# Designing a minibinder for a cellobiose-specific IIA component

The target is the PTS system cellobiose-specific IIA component from Halanaerobiales.

Target sequence: MSSEEIIFTIITEAGNAKGIAFEALGLAREGKFEEAEAKLKECNQFFHKAHDIQTELITKEAQGEKTEVGILMVHAQDHLATATLTKDLVTEMIKMQKEIHDLRKAGDC

Starting binder: SAAARALRAVLDPISPALVQNAVRGLRQLGFDEQAEELEREARELPPPEIMRRIFRLWRELADPRLAEAMFVSSPEDARILEALFERMLERLRQ

Structure prediction before any mutation:
Amino acid sequence: MSSEEIIFTIITEAGNAKGIAFEALGLAREGKFEEAEAKLKECNQFFHKAHDIQTELITKEAQGEKTEVGILMVHAQDHLATATLTKDLVTEMIKMQKEIHDLRKAGDC
Amino acid sequence: SAAARALRAVLDPISPALVQNAVRGLRQLGFDEQAEELEREARELPPPEIMRRIFRLWRELADPRLAEAMFVSSPEDARILEALFERMLERLRQ
Repeated sequence: MSSEEIIFTIITEAGNAKGIAFEALGLAREGKFEEAEAKLKECNQFFHKAHDIQTELITKEAQGEKTEVGILMVHAQDHLATATLTKDLVTEMIKMQKEIHDLRKAGDC
Repeated sequence: SAAARALRAVLDPISPALVQNAVRGLRQLGFDEQAEELEREARELPPPEIMRRIFRLWRELADPRLAEAMFVSSPEDARILEALFERMLERLRQ
């Protein structure tokens, strides 16, 4: 794949993963935990597509192949990093939302 | 050509998701007619033409919320994606 195709794919797939992760959190805040979990699985699919491309680039460089890095490639990697963080945080936030939901049902605050 | 094969390899697997995202974003912001038209066109057009239509809708409607709604991206990232897409299309013509 060319640099342009790599950058395009990483930005789009990381963006999709982030957007779907926030949708999952929104569903969890509404108490729709089964739907939130299904959305989180969908998020992981988009995340893995972007992550696999990064892994291939890193592997090639470790084997001695040089990769040209422009500002747009750095920008694409920023998207993948923020998608990784978003996915991990939302996963934990959904667990916290489930606990909050269960505690509110069990008693008054 | 290799360029044509590479563009299809990028667009073919992501085009349904991009169309779905664009249609959902248009409906969320009240552009129901545009969403319906895009769904119809997506069944008939090849992926590069669908992508061109999506970017055109984004620019023509000029609603500042559309980049996030349609592309799950900032307006700046949507412009970057459009520029990259146009460069990839140029390679197909050569």

All structures and binding effects here are computational predictions, not experimental measurements.

## Val10 to Ala, Ile14 to Met, Leu81 to Val

Swapping these residues into the binder is predicted to weaken it greatly. Originally, Val10 rests against the target's Glu5, Ile14 against its Phe8 and Glu13, and Leu81 against its Phe8, Ile11 and Thr12. The variant cannot be placed reliably, perhaps because this largely nonpolar surface loses its fit.

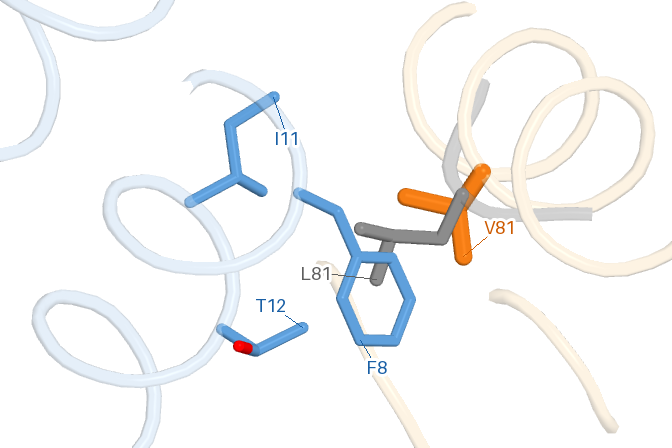
Leu81 to Val near Phe8, Ile11 and Thr12, with the old side chain gray, the new orange and target residues blue. Only one of the repeated predictions is pictured each time, with dashes for its possible hydrogen bonds; a bond that most other predictions lack is treated as absent in the text.

## Val10 to Gln, Asn21 to His, Arg91 to Thr

This complex is predicted to hold far less tightly than the starting one, and its arrangement is uncertain. Asn21 originally hydrogen-bonds to target Asn16, while Arg91 bonds to target Ser2 and forms a salt bridge with Glu4. Short, neutral threonine cannot replace that bridge.

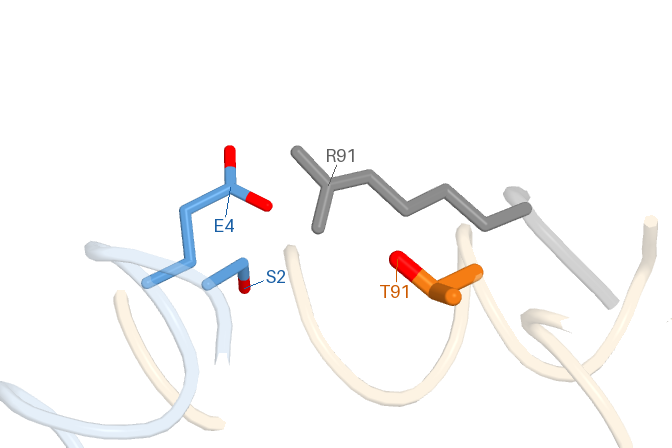
Arg91 to Thr, overlaid on the earlier pose, near target Ser2 and Glu4.

## Ala17 to Asp, Leu81 to Pro, Arg91 to Ser

For this design, predicted binding strength shrinks sharply, and no dependable pose emerges. Aspartate brings charge where Ala17 meets target Phe46, proline tends to break helices, and serine cannot form Arg91's salt bridge. Any could contribute.

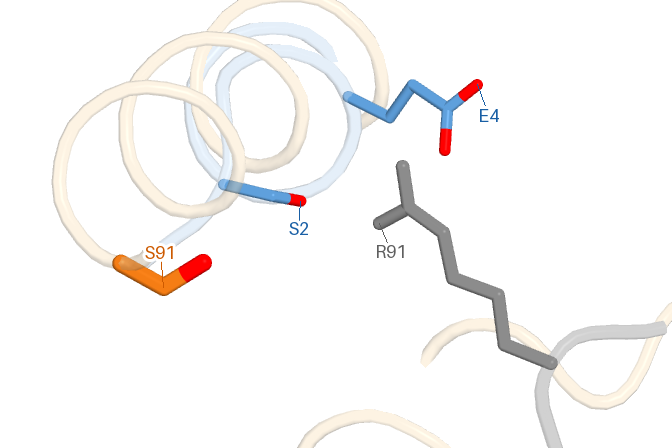
Arg91 to Ser, overlaid on the earlier pose, near target Ser2 and Glu4.

## Asp77 to Asn, Leu81 to Ala, Leu84 to Phe

These substitutions leave a much weaker predicted binder with no settled position. Asp77 originally hydrogen-bonds to the target's His75 and His79, and Leu84 fits against its Glu4, Ile7 and Phe8. Shrinking one leucine while enlarging its helical neighbor may spoil that fit.

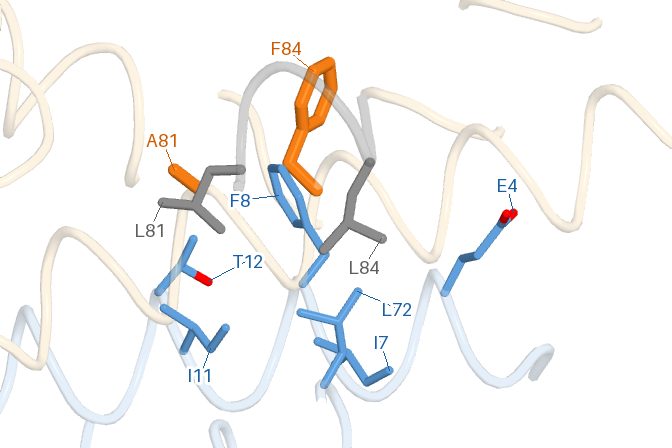
Leu81 to Ala and Leu84 to Phe, overlaid on the earlier pose, near target Ile7, Phe8 and Ile11.

## Phe71 to Thr, Met88 to Leu

The modelled complex is far weaker than the starting one, with unreliable geometry. Met88 originally lies against target Glu5 and Phe8. Phe71 has no lasting target contact, so any effect there may involve the binder's own fold.

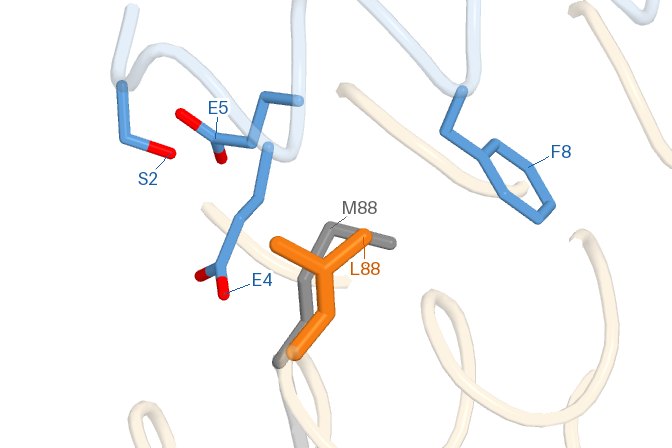
Met88 to Leu near target Glu5 and Phe8.

## Ala4 to Ser, Val10 to Ala, Leu81 to Tyr

Predicted binding falls steeply, leaving the pose unresolved. Ala4 makes no sustained target contact. Alanine offers target Glu5 less surface than valine, and tyrosine may crowd Leu81's place beside target Phe8 and Ile11.

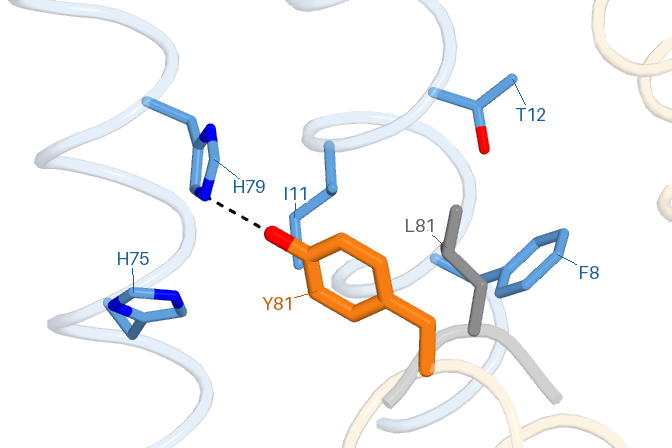
Leu81 to Tyr near target Phe8, Ile11 and Thr12.

## Ala6 to Ser, Leu81 to Met, Leu84 to Tyr

Swapping these in is expected to weaken binding greatly, and placement becomes uncertain. Ala6 only grazes target Glu5, whereas both leucines contact target Phe8. Flexible methionine and bulky tyrosine may match that surface poorly.

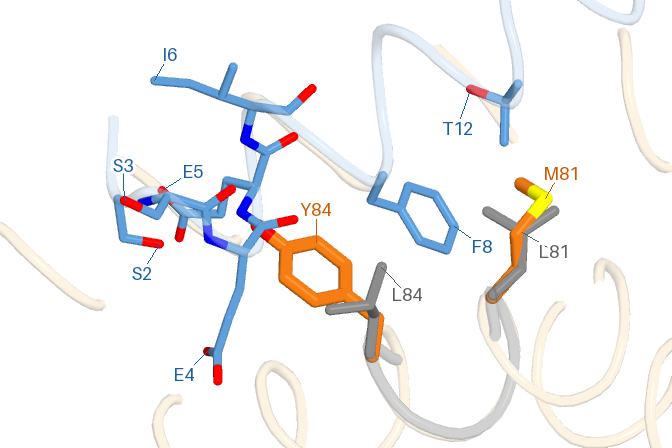
Leu81 to Met and Leu84 to Tyr, overlaid on the earlier pose, near target Glu4, Phe8 and Thr12.

## Ile80 to Leu, Leu84 to Ser, Arg87 to Ala

This complex is predicted to be much looser, without a trustworthy pose. Ile80 originally touches target Leu72, and Arg87 forms a salt bridge with target Glu4. The substitutions remove both that positive charge and Leu84's hydrophobic bulk.

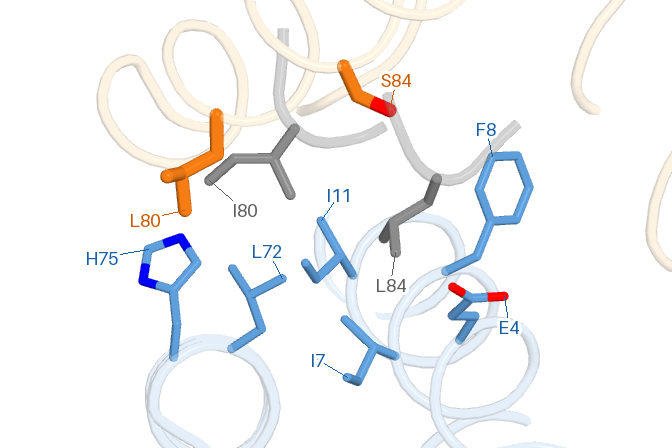
Ile80 to Leu and Leu84 to Ser, overlaid on the earlier pose, near target Ile7, Phe8 and Leu72.

## Arg24 to Ile, Ile80 to Val

Computed binding drops sharply, and the binder finds no clear position. Isoleucine cannot reproduce Arg24's salt bridge to target Glu23, and valine has less reach toward target Leu72.

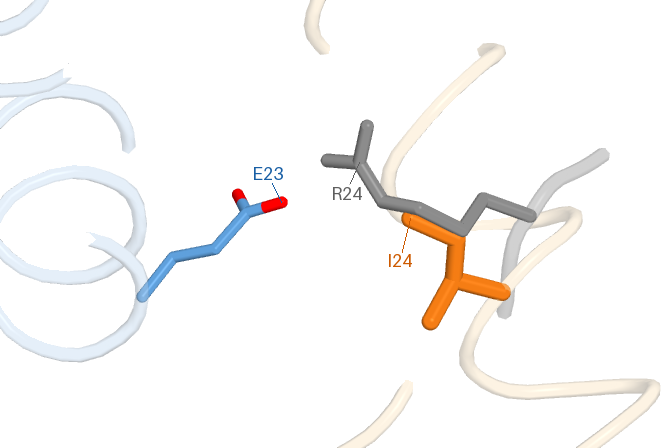
Arg24 to Ile near target Glu23.

## Ile14 to Val, Ile50 to Arg, Met88 to Leu

These substitutions give a weaker predicted binder. Val14 trades target Phe8 for Thr12, Leu88 adds target Glu4, and position 50 stays out of contact. Although binder Met51 now reaches Phe8, Ile80 loses target Leu72 and Leu81 loses Thr12, which may outweigh the gains.

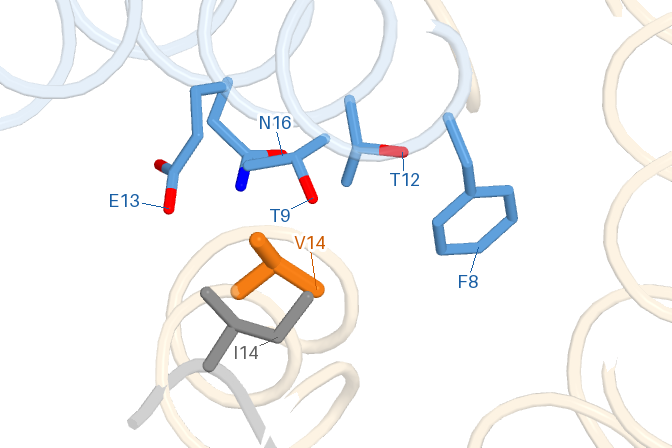
Ile14 to Val near target Phe8, Thr12 and Glu13.

## Arg24 to His, Arg87 to Trp, Arg91 to Glu

The complex is predicted to bind far less tightly, in no well-defined orientation. All these arginines originally pair with target glutamates, Glu23 or Glu4. Those attractions are probably lost, and the new Glu91 may repel Glu4.

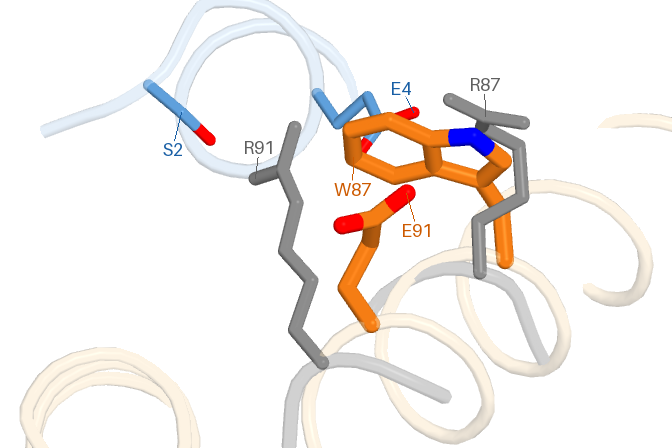
Arg87 to Trp and Arg91 to Glu, overlaid on the earlier pose, near target Ser2 and Glu4.

## Ile14 to Lys, Leu81 to Phe, Leu84 to Arg

Predicted binding strength shrinks greatly, and the pose is doubtful. All the original side chains contact target Phe8. Burying lysine and arginine beside that ring is probably costly, and phenylalanine adds bulk.

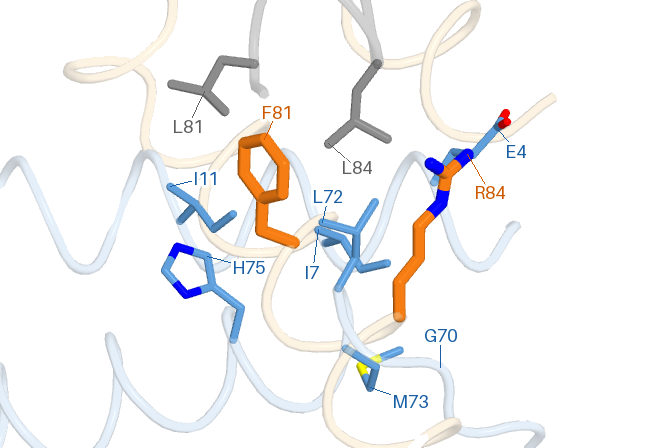
Leu81 to Phe and Leu84 to Arg, overlaid on the earlier pose, near target Ile7, Ile11 and Leu72.

## Leu7 to Ile, Val19 to Thr

Swapping these in yields a stronger predicted binder, now the best design so far. Neither new residue touches the target consistently, although Leu7 brushed its Glu5. The benefit may come from the binder's first helix resettling: Ile14 gains target Thr9, Ala17 gains Glu13, and Gln20 replaces Asn21 in hydrogen-bonding to target Asn16. Binder Leu11 loses Phe8.

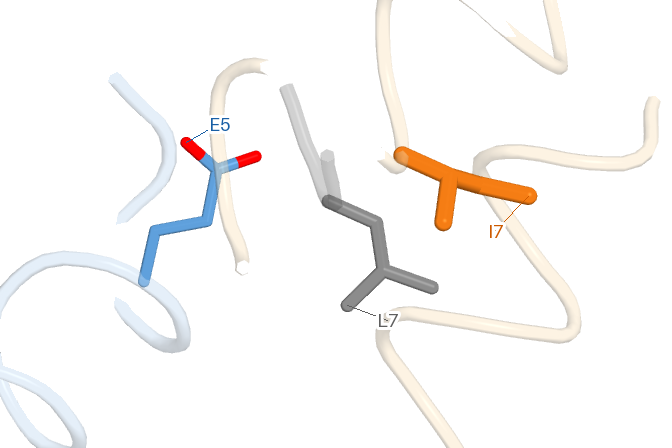
Leu7 to Ile near target Glu5.

## Gln20 to Asn, Met51 to Gln, Ser73 to Ala

This complex is predicted to be far weaker than the best design so far. Gln20 bonded to target Asn16 and leaned on Phe46; the shorter asparagine does neither. Position 51 loses target Phe8, position 73 loses a faint touch on His79, and binder Ile14 leaves Thr9.

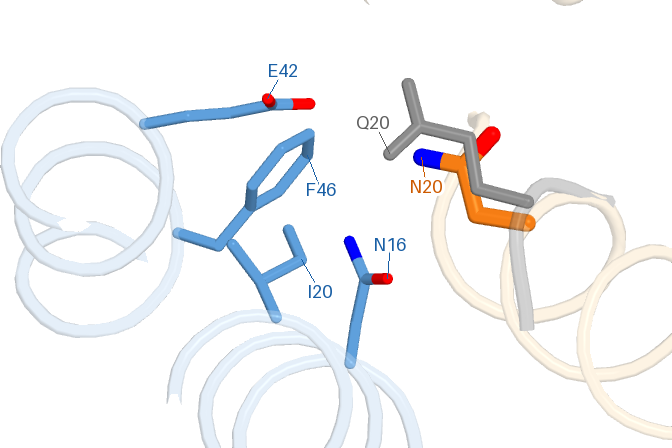
Gln20 to Asn near target Asn16 and Phe46.

## Ile14 to Val, Met88 to Leu

Computed binding falls steeply. Val14 keeps target Phe8 and Thr9 and adds Thr12, while Leu88 keeps Glu5 and Phe8 but loses Glu4. The cost may lie farther away: binder Ala17 leaves target Glu13, and Gln20 loses its Asn16 hydrogen bond and Phe46 contact.

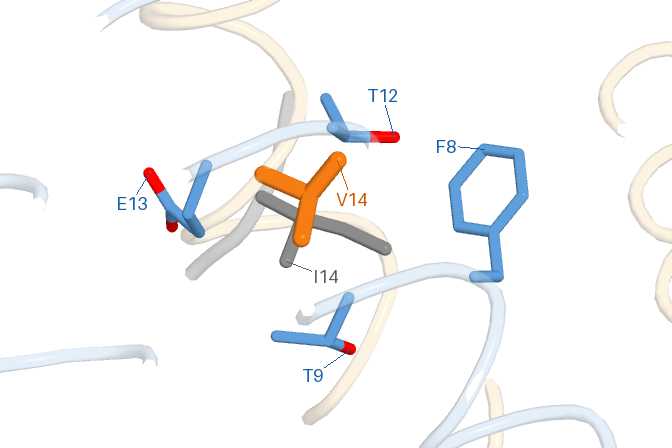
Ile14 to Val near target Phe8, Thr9 and Thr12.

## Ile14 to Val, Val72 to Gly, Glu76 to Ala

These substitutions make a much stronger predicted binder, which becomes the best design so far. Val14 retains target Phe8 and Thr9, and position 76 remains out of contact. Gly72 gives up valine's contacts with target Gly15 and Lys18, but neighboring Ser73 now hydrogen-bonds to Lys18, perhaps because glycine frees the loop. Binder Phe55 loses target Phe8, and Asp77 no longer nestles against His75. The contacts alone do not explain so large a gain.

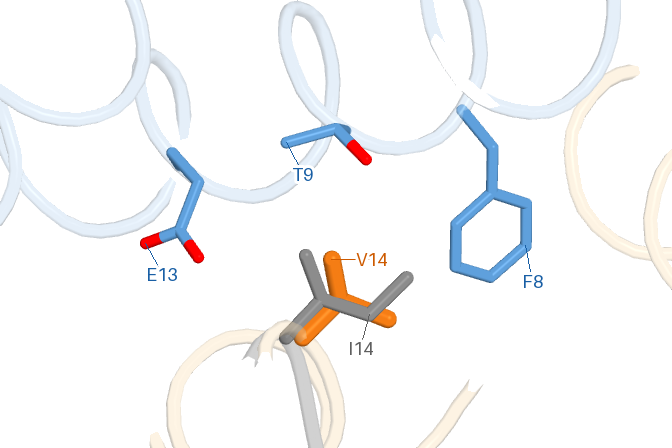
Ile14 to Val near target Phe8, Thr9 and Glu13.

## Ala6 to Ser, Pro13 to Ser, Met88 to Leu

The complex is predicted to bind more tightly than the best design so far and replaces it. Ser6 gains a hydrogen bond to target Glu5, and Ser13 makes a backbone hydrogen bond to target Lys49, which proline only brushed. Leu88 again loses Glu4. Elsewhere, binder Ile7 meets Glu5, Asp77 settles against His79, and Phe85 reaches Phe8. Ser6 and Leu88 also appear in weaker designs, so their value may depend on context.

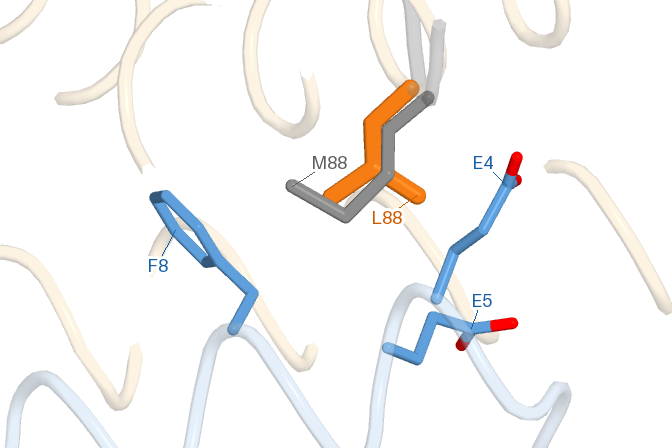
Met88 to Leu near target Glu4, Glu5 and Phe8.

## Ser6 to Tyr, Val14 to His, Arg24 to Ser

Predicted binding shrinks drastically, and no reliable pose remains. Tyrosine may disrupt Ser6's bond to target Glu5, and histidine puts a polar ring where valine fits against target Phe8, Thr9 and Thr12. Serine is probably too short for Arg24's bonds to target Asn16 and Glu23.

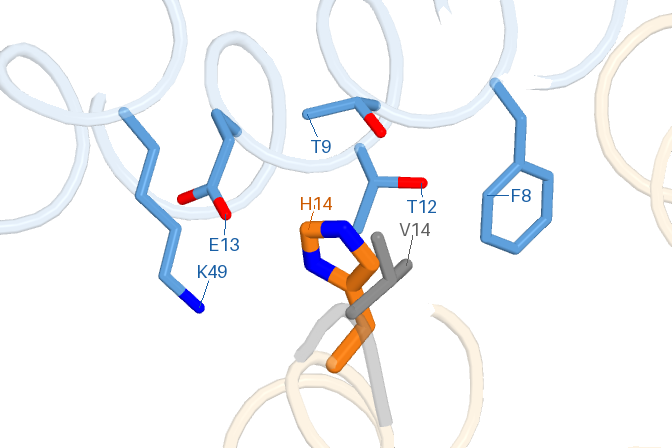
Val14 to His near target Phe8, Thr9 and Thr12.

## Ile80 to Val, Leu88 to Asp

Swapping these in leaves a far weaker predicted binder of uncertain placement. Valine shortens the side chain touching target Leu72. Aspartate replaces leucine's contact with target Glu5 and Phe8 with a negative charge, probably unwelcome beside either.

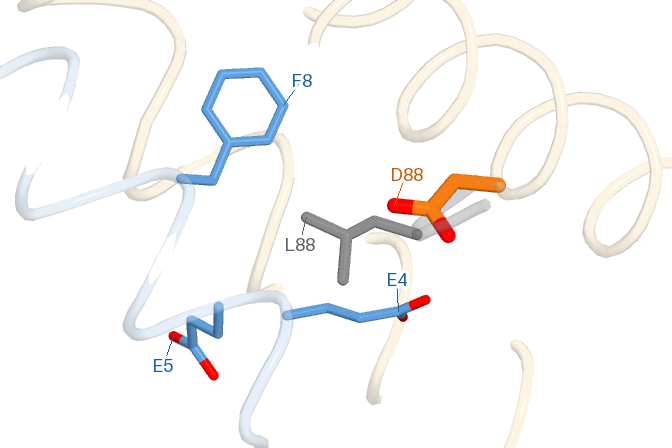
Leu88 to Asp near target Glu4, Glu5 and Phe8.

## The final design

The best design overall carries Ala6 to Ser, Leu7 to Ile, Pro13 to Ser, Ile14 to Val, Val19 to Thr, Val72 to Gly, Glu76 to Ala and Met88 to Leu. Its interface is confidently modelled, and its predicted binding far exceeds the start's.

Final binder: SAAARSIRAVLDSVSPALTQNAVRGLRQLGFDEQAEELEREARELPPPEIMRRIFRLWRELADPRLAEAMFGSSPADARILEALFERLLERLRQ

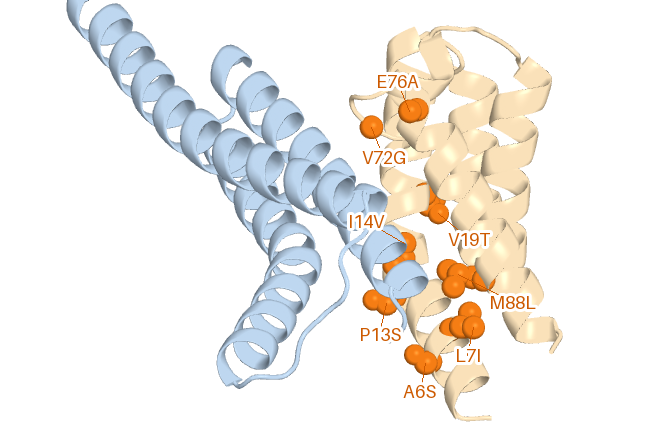
The final complex, target pale blue and binder pale orange, with changed side chains as orange spheres.

## What this target wants from a binder

No substitution was tested alone, so these preferences are inferences. The predictions favor a hydrophobic surface around target Phe8, built from binder Val14, Met51, Leu81, Leu84, Phe85 and Leu88. It extends to Val10 against target Glu5, Ile80 against Leu72, and small Ala17 against Phe46.

Around that core, they favor arginines at binder positions 24, 87 and 91 for the target's Glu23, Glu4 and Glu5. Hydrogen bonds complete the rim: binder Gln20 to target Asn16, Asp77 to His75 and His79, Ser6 to Glu5, and Ser13's backbone to Lys49. Glycine is favored, in combination, at loop position 72.

The predictions argue against placing charge beside target Phe8, removing those arginines, shortening Gln20, or replacing Ile80, Leu81 or Leu84. Even conservative substitutions at binder positions 14 and 88 need to be judged alongside the changes that accompany them.